Engineer: The target is an MGMT family protein from Actinomycetes, and the binder is a 90-residue helical miniprotein.
Target sequence: MPDAAAELTIERVLCAVECIPIGRVVSYGDLAELVGTSARRVGAIMASAGPGVPWWRVVNASGRLPGHLVAEASRRWADEGTPAVDGRCVMSQARADLPRLAADHEARLAEWASPARDLTSSAVQ
Starting binder sequence: SDEDLTLLVALKRLYRKVKEEGRVSEDARKQLIAFYNGFMGRNPDADPELRRGFEALMAKGEQTAEEVLNFLDLFRREVERVLEEQARAQ

The two are predicted to dock like this:
Amino acid sequence: MPDAAAELTIERVLCAVECIPIGRVVSYGDLAELVGTSARRVGAIMASAGPGVPWWRVVNASGRLPGHLVAEASRRWADEGTPAVDGRCVMSQARADLPRLAADHEARLAEWASPARDLTSSAVQ
Amino acid sequence: SDEDLTLLVALKRLYRKVKEEGRVSEDARKQLIAFYNGFMGRNPDADPELRRGFEALMAKGEQTAEEVLNFLDLFRREVERVLEEQARAQ
């Protein structure tokens, strides 16, 4: 049986990433603080599930991503109007409003009322 | 593993997206391929039915939402089976 507590943490991280506004970014540490987990844990989740969320909106504290992702991330940043220079987000300008993100995150989690244990099931009736 | 549990969550999210949209976007298609490759890389001994299902799906030039949803059900079940085996083996 999957570990329900671990699954919930993963859901909370991915949900928070989906709440990051277009044109904004956060750090792994920002997400870790928001969700109540470690930055290392956030990084591991992003490595596995990143393709399913706006992964280019999650960067390290310096505004960077791993080198192999920089070309695509730079394209996404340009498309979204994210402040970036030379493959790095300008964090002083690009960082999301964290209190607003926390509020949007909580609202989105409330919509996700039931755990999704079955791919054919919906939490919505 | 943590990676496979995270994948299970990601697959459930992709299923919902495809079902709600009623079509397979290029983004959804890229996600499916990335998730499949990641899983098979970690689990080369996964049920051959999964590999055959993926190859049959991708052999078509276009995929319908129904075809992708059916494959995602197969994929989810295999991920769940692998997670159960991992839990028993620890």
């Amino acid at each position: 049986m999957p570990d329900a507590a671990a699954e919930l943490t993963i859901e909370r991280v991915l949900c928070a990433v989906e709440c990051i506004p277009i044109g904004r970014v956060v750090s792994y540490g920002d997400l870790a603080e928001l969700v109540g987990t470690s930055a290392r844990r956030v990084g591991a989740i992003m490595a596995s599930a990143g393709p399913g969320v706006p992964w280019w909106r999650v960067v390290n504290a310096s505004g960077r991503l791993p080198g192999h992702l920089v070309a695509e991330a730079s394209r996404r940043w340009a498309d979204e109007g994210t402040p970036a220079v030379d493959g790095r987000c300008v964090m002083s300008q690009a960082r999301a409003d964290l209190p607003r993100l926390a509020a949007d995150h909580e609202a989105r989690l409330a919509e996700w009322a039931s755990p999704a244990r079955d791919l054919t099931s919906s939490a919505v009736q | 593993s943590d990676e496979d549990l995270t994948l299970l969550v990601a697959l459930k999210r992709l299923y919902r997206k495809v079902k709600e949209e009623g079509r397979v976007s290029e983004d959804a298609r890229k996600q499916l391929i990335a998730f499949y490759n990641g899983f098979m890389g970690r689990n080369p001994d996964a049920d051959p039915e999964l590999r055959r299902g993926f190859e049959a799906l991708m052999a078509k030039g276009e995929q319908t939402a129904e075809e992708v949803l059916n494959f995602l059900d197969l994929f989810r079940r295999e991920v769940e089976r692998v997670l159960e085996e991992q839990a028993r083996a620890q």
How does the starting design sit?

Analyst: Mostly through its first helix, which lies against target helices. Binder Leu5, Thr6 and Val9 cover target Ala6, Glu7 and Ile10, with Thr6 also reaching Ile45, Ser48 and Ala49. Binder Lys12 forms a salt bridge with target Glu7, and Arg13 forms salt bridges with Glu11 and Glu18. Binder Glu3 makes a backbone hydrogen bond to target Ser48. On the second helix, Gln31, Ala34 and Phe35 rest on the target around Pro51. Nothing here is measured in a lab: a model predicts the structures, and its own rating of each interface decides whether a substitution helps or hurts.

Engineer: Take the first mutant, Arg13 to Ala in the first helix. What is at stake?

Analyst: The parent's Arg13 holds salt bridges with target Glu11 and Glu18 and lies against Leu14. With Ala there, predicted affinity is much lower, so the parent stays. The model no longer settles on a trustworthy arrangement, so no new contacts can be read. The likely reason is charge: Ala cannot answer two acidic residues.

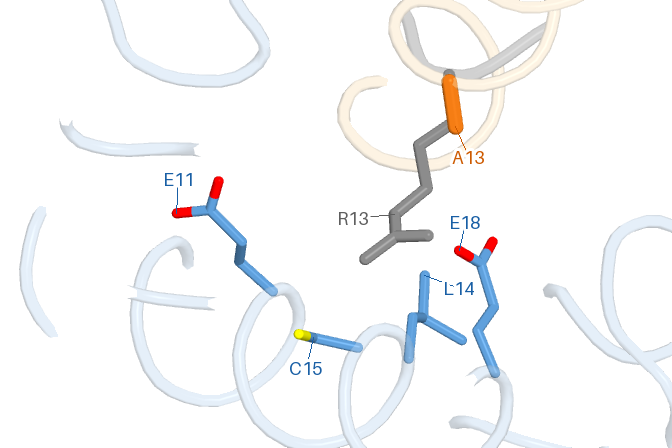
Binder Arg13 to Ala beside target Glu11, Leu14, Cys15 and Glu18; the old side chain is gray, the new one orange and the target's residues blue. Only one of the repeated predictions is pictured each time, with dashes for its possible hydrogen bonds; the text follows the consensus of the predictions, so the two can differ.

Engineer: One turn earlier in that helix, what about Val9 to Asn?

Analyst: Val9 nestles against target Glu7, Ile10 and Glu11. The Asn mutant comes out behind in the prediction, and the parent is kept. Its placement is too uncertain to list contacts. Asn is similar in size but polar, so it probably gives up nonpolar contact with Ile10.

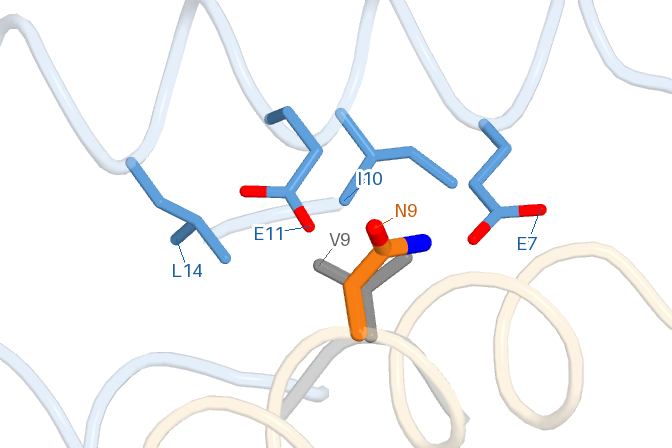
Binder Val9 to Asn, with the mutant laid onto the earlier design's pose, near target Glu7, Ile10, Glu11 and Leu14.

Engineer: Now three substitutions in the first helix together: Lys12 to Ala, Arg16 to Tyr and Lys19 to Ser.

Analyst: In the parent, Lys12 pairs with target Glu7, Arg16 lies on target Trp112, and Lys19 only grazes Thr120. Together, the changes are predicted to weaken binding severely, and the parent is unchanged. Again there is no reliable pose to inspect. Losing the positive charge facing Glu7 may contribute, but the trio can't be untangled.

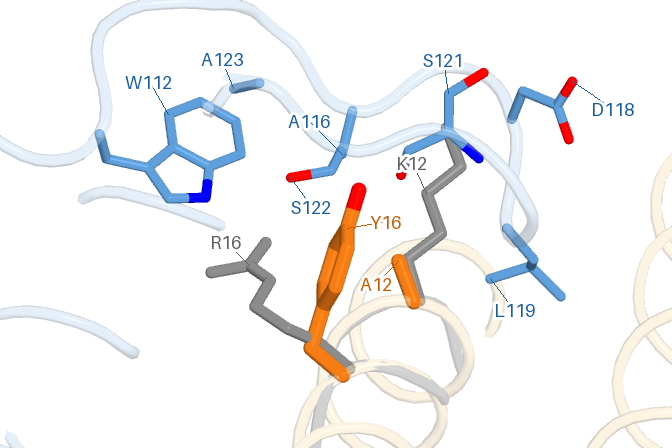
Binder Arg16 to Tyr and Lys12 to Ala, with the mutant laid onto the earlier design's pose, near target Trp112, Ala116, Asp118, Leu119, Ser121, Ser122 and Ala123.

Engineer: Back to Val9, this time to Met, along with Lys19 to Asn and, in the fourth helix, Arg76 to Val.

Analyst: Val9 has the contacts already described, while Lys19 and Arg76 merely skim target Thr120 and Leu119. The modelled interface deteriorates, so the parent carries on. The new contacts are unresolved. Met is nonpolar but longer than Val, so a size mismatch is possible; with three changes at once, that remains a guess.

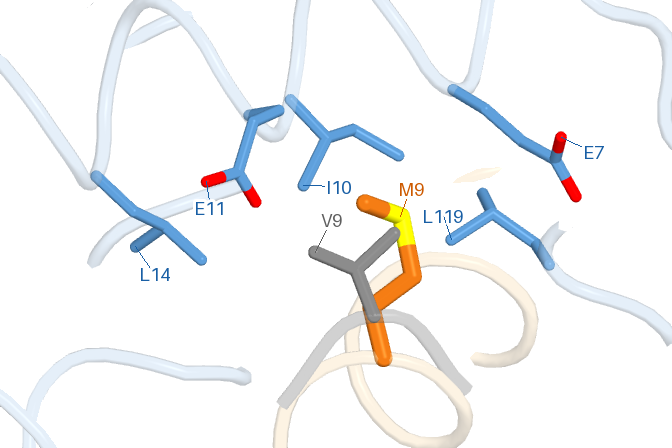
Binder Val9 to Met near target Glu7, Ile10, Glu11, Leu14 and Leu119.

Engineer: Then test the size question alone: Val9 to Leu, with nothing else changed.

Analyst: The same three target residues, Glu7, Ile10 and Glu11, are involved, and the side chain stays nonpolar. Even so, predicted affinity is lower, and the parent holds its place. The model gives no dependable pose. Since Leu is only slightly larger, the spot seems to care about size as well as greasiness.

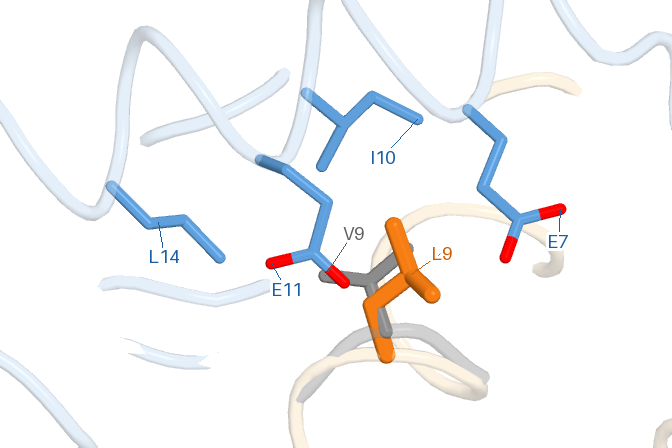
Binder Val9 to Leu near target Glu7, Ile10, Glu11 and Leu14.

Engineer: Next, Asp2 to Ile at the start of the first helix, Lys12 to Arg, and Arg76 to Ile.

Analyst: Asp2 has no steady target contact in the parent, Lys12 bridges to target Glu7, and Arg76 just brushes Leu119. This mutant comes out far ahead in the prediction and becomes the parent. Ile2 now covers target Ile10 and Arg41, Arg12 keeps the salt bridge to Glu7, and Ile76 touches nothing steadily. The pose shifts, and binder Tyr15 gives up its contact with Thr120. New nonpolar contact from Ile2 is a plausible source of the gain, though the three changes aren't separated.

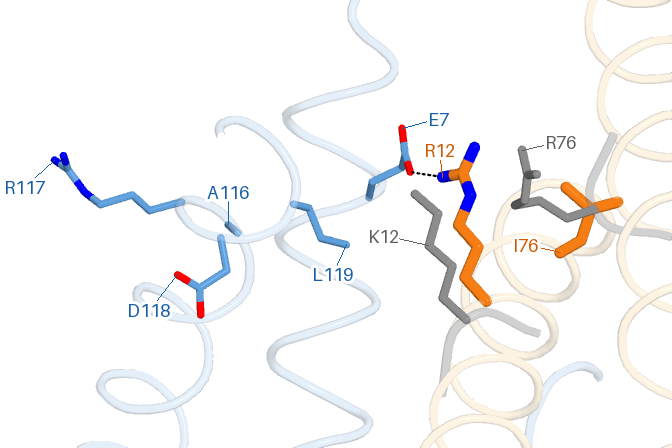
Binder Lys12 to Arg and Arg76 to Ile near target Glu7, Ala116, Arg117, Asp118 and Leu119.

Engineer: With that as the parent, consider Glu3 to Leu beside the new Ile2, plus Leu74 to Met in the fourth helix.

Analyst: Glu3 contributes only its backbone hydrogen bond to target Ser48, and Leu74 has no steady contact. The pair is predicted to strengthen binding, so it is carried forward. Leu3 keeps the backbone bond and adds side-chain contact with target Ala44 and Ser48, while Met74 still touches nothing. Binder Leu5 loses its contact with Glu7. The gain probably reflects a nonpolar side chain meeting Ala44, though Met74 can't be excluded.

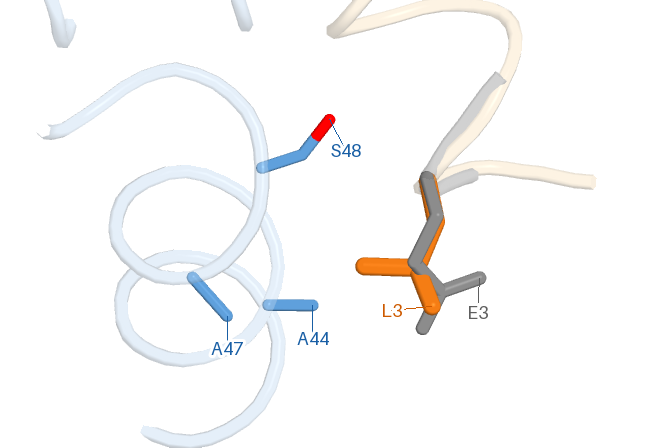
Binder Glu3 to Leu near target Ala44, Ala47 and Ser48.

Engineer: Now Leu5 to Lys, with Glu84 to Ile and Ala87 to Tyr on the fourth helix.

Analyst: Leu5 currently sits on target Pro2, Ala6 and Ile10; Glu84 and Ala87 each make only marginal contact with Met1. Predicted affinity drops sharply, and the parent remains. No believable pose emerges. A charged Lys facing largely nonpolar neighbors is a likely problem, but the two fourth-helix changes may share the blame.

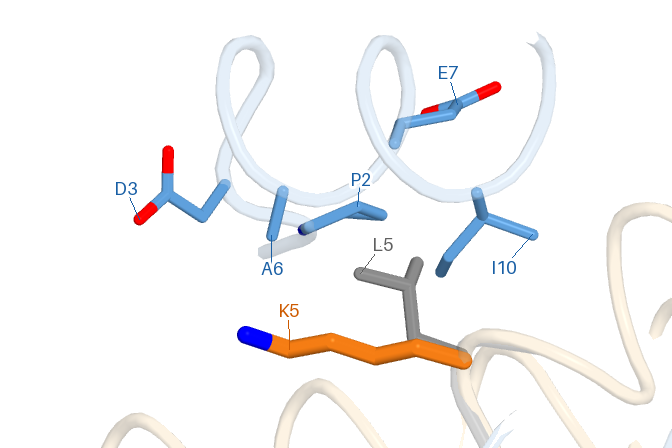
Binder Leu5 to Lys, with the mutant laid onto the earlier design's pose, near target Pro2, Asp3, Ala6, Glu7 and Ile10.

Engineer: What about Val9 to Pro together with Phe35 to Lys in the second helix?

Analyst: Val9 still rests on target Glu7, Ile10 and Glu11, while Phe35 covers Ala49 and Pro51. The double mutant falls far behind in the prediction and is set aside. Its contacts can't be trusted. Pro tends to disrupt a helix, and Lys replaces an aromatic ring with a charge; either could hurt, and the pair doesn't say which does.

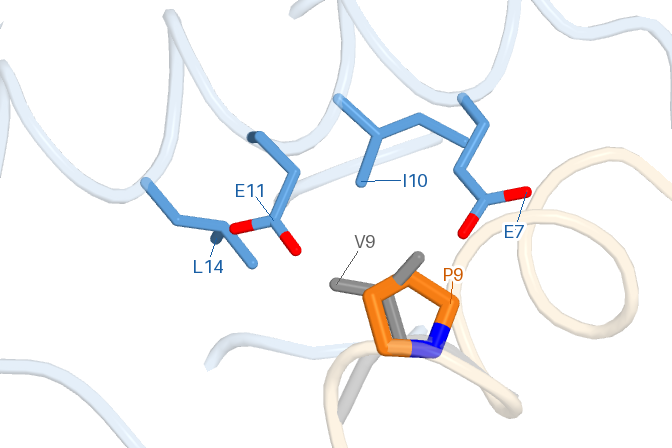
Binder Val9 to Pro, with the mutant laid onto the earlier design's pose, near target Glu7, Ile10, Glu11 and Leu14.

Engineer: Between Leu5 and Val9, try Thr6 to Asp, with Leu83 to Ser and Ala87 to Ser in the fourth helix.

Analyst: Thr6 touches target Ile10, Ile45, Ser48 and Ala49; Leu83 and Ala87 only skim Pro2 and Met1. The modelled interface deteriorates badly, leaving the parent in place. Asp6 does gain a salt bridge with target Arg41 and still meets Ile10 and Ile45. However, Ile2 loses Ile10, and Leu3 loses both its packing and its backbone bond at Ser48. Perhaps a charge among nonpolar residues costs more than the new bridge returns, though the serines muddy the reading.

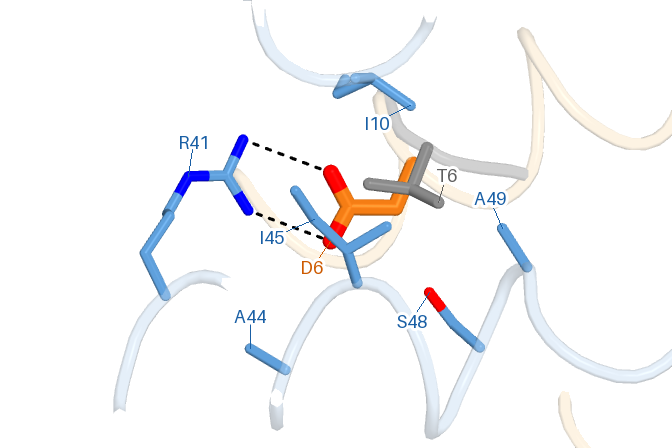
Binder Thr6 to Asp near target Ile10, Arg41, Ala44, Ile45, Ser48 and Ala49.

Engineer: Arg51 to Lys, in the third helix?

Analyst: Arg51 has no steady contact with the target. The mutant comes out about level with the parent, which is therefore kept. Lys51 doesn't reach the target either; the only difference is that binder Leu5 regains contact with Glu7. Swapping one positive side chain for another away from the interface would be expected to matter little.

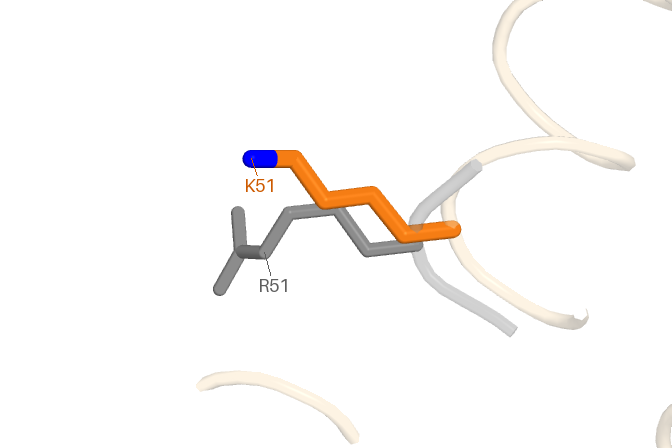
Binder Arg51 to Lys, with no target residue close enough to be drawn.

Engineer: And Gln31 to Lys in the second helix, with Glu84 to Arg in the fourth?

Analyst: Gln31 lies over target Pro51 and Gly52, and Glu84 has its faint touch on Met1. This mutant is predicted to weaken binding by a wide margin, so the parent stands. Yet Lys31 keeps both contacts, Leu5 gains Glu7, and only the touch on Met1 disappears. The contacts don't explain so large a drop.

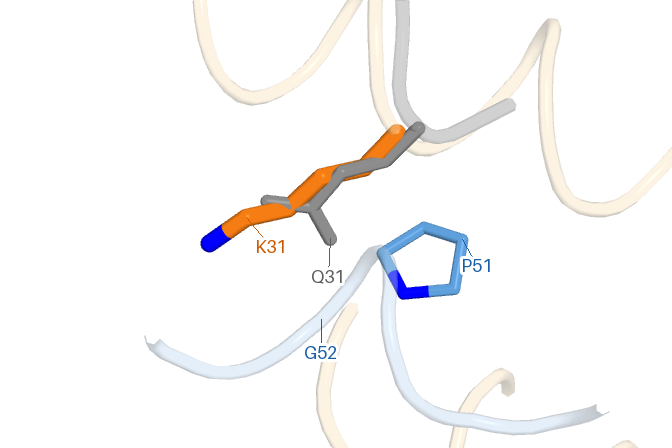
Binder Gln31 to Lys near target Pro51 and Gly52.

Engineer: Return to position 6 with a single substitution, Thr6 to Ala.

Analyst: Thr6 makes the same four contacts as before: target Ile10, Ile45, Ser48 and Ala49. Predicted affinity is higher, and Ala6 joins the parent. It keeps Ile10 and Ile45 but loses Ser48 and Ala49, so counting neighbors would mislead here. A small side chain without a polar group may simply suit this nonpolar spot better.

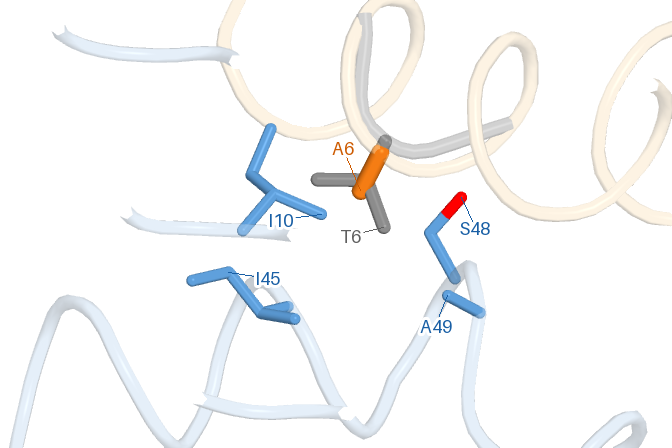
Binder Thr6 to Ala near target Ile10, Ile45, Ser48 and Ala49.

Engineer: Go smaller still: Ala6 to Gly, along with Glu84 to Pro.

Analyst: Ala6 rests on target Ile10 and Ile45, and Glu84 grazes Met1. The mutant comes out behind in the prediction, and the parent is retained. Gly6 makes only faint contact with Ile10, Ser48 and Ala49, Pro84 has no steady contact, and Val9 loses Glu7. Gly has no side chain to fill the space, which may explain part of the loss; Pro84 could account for some too.

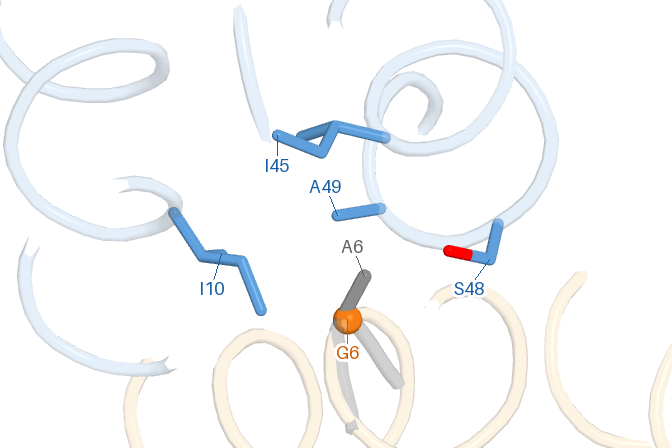
Binder Ala6 to Gly near target Ile10, Ile45, Ser48 and Ala49.

Engineer: In the other direction, Ala6 to Arg, with Leu3 to Gly and Glu84 to Arg.

Analyst: Besides Ala6's two isoleucines, the parent has Leu3 on target Ala44 and Ser48, with its backbone bond to Ser48, and Glu84 near Met1. Predicted affinity is far lower, so the parent is unchanged. The binder adopts a different pose: Gly3 makes a backbone bond to target Glu33, Arg6 lies on Glu33 and Gly36, and Arg84 pairs with Asp97 and touches Pro99. A large, charged Arg is a poor match for Ala's small nonpolar site, which may help push the binder away, but all three changes are involved.

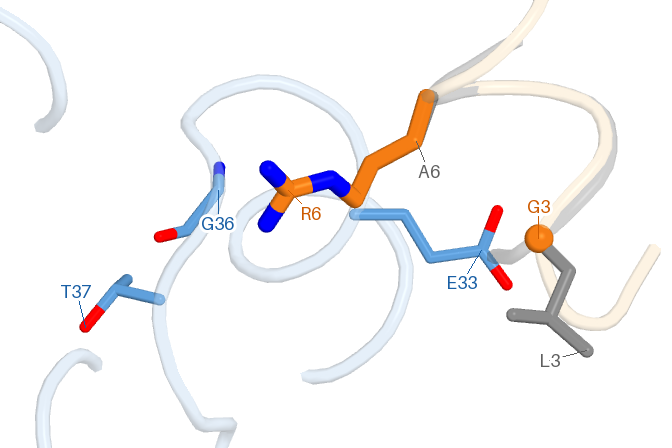
Binder Ala6 to Arg and Leu3 to Gly, with the old binder laid onto the new pose, near target Glu33, Gly36 and Thr37.

Engineer: What about Ile2 to Trp, Leu3 to Thr and Arg13 to Phe, all in the first helix?

Analyst: Ile2 covers target Ile10, Arg41 and Ile45; Leu3 has its Ala44 and Ser48 contacts; and Arg13 holds Glu11 and Glu18 while resting on Leu14. The modelled interface suffers a large loss, and the parent survives. No firm pose is available. Phe13 cannot form Arg's salt bridges, a likely contributor given the earlier Ala result, but the shares of Trp2 and Thr3 are unknown.

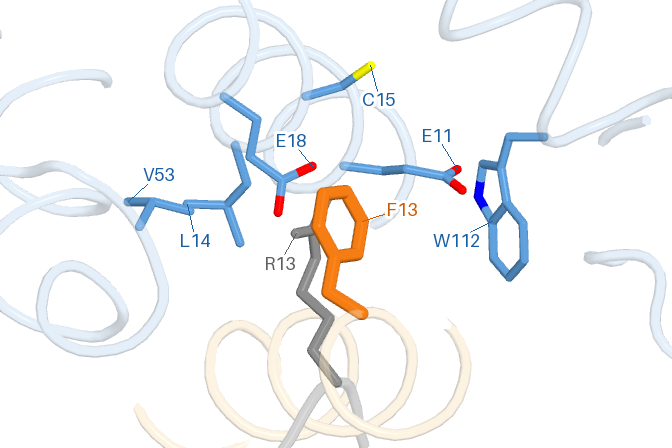
Binder Arg13 to Phe near target Glu11, Leu14, Cys15, Glu18, Val53 and Trp112.

Engineer: Which design is best overall, then?

Analyst: The parent that includes Ala6. It carries Ile2, Leu3, Ala6, Arg12, Met74 and Ile76, and it comes out far ahead of the starting design in the prediction.
Final binder sequence: SILDLALLVALRRLYRKVKEEGRVSEDARKQLIAFYNGFMGRNPDADPELRRGFEALMAKGEQTAEEVLNFLDMFIREVERVLEEQARAQ

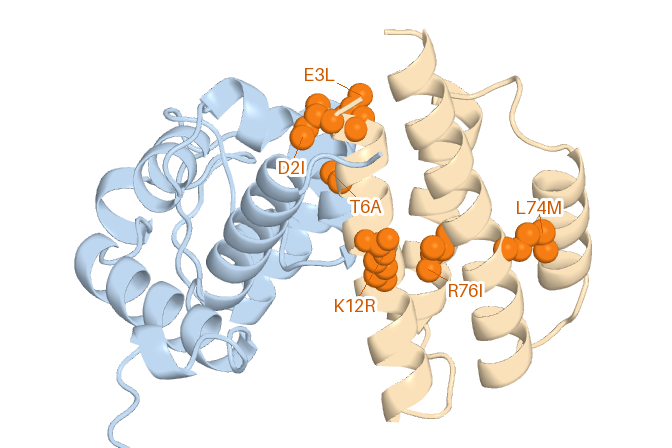
The whole final complex, with the target pale blue, the binder pale orange and side chains that differ from the start shown as orange spheres.

Engineer: What does this target want from a binder?

Analyst: The predictions favor a first helix with a nonpolar face and a positive edge. At positions 2 and 3, Ile and Leu add contact around target Ile10, Arg41, Ala44 and Ser48, though both arrived alongside other changes. Position 6 favors a small, nonpolar Ala: it beats Thr in a clean comparison, while Gly, Asp and Arg appear only in losing combinations. Position 9 favors Val. Asn and Leu each lose on their own, so neither polarity nor extra length looks welcome.

Engineer: And the charges?

Analyst: Keep Arg13 facing target Glu11 and Glu18; removing it alone is predicted to be very costly. A positive residue at position 12 can pair with Glu7, and both Lys and Arg do so, but the benefit of Arg over Lys isn't isolated. Leu5 and Phe35 look worth keeping as nonpolar contacts, though their Lys replacements were only modelled with other changes. Gln31 is also best left alone for now, without a clear reason. Above all, avoid putting charge into the nonpolar patch around Ile10 and Ile45: even a new salt bridge to Arg41 doesn't rescue the mutant that tries it.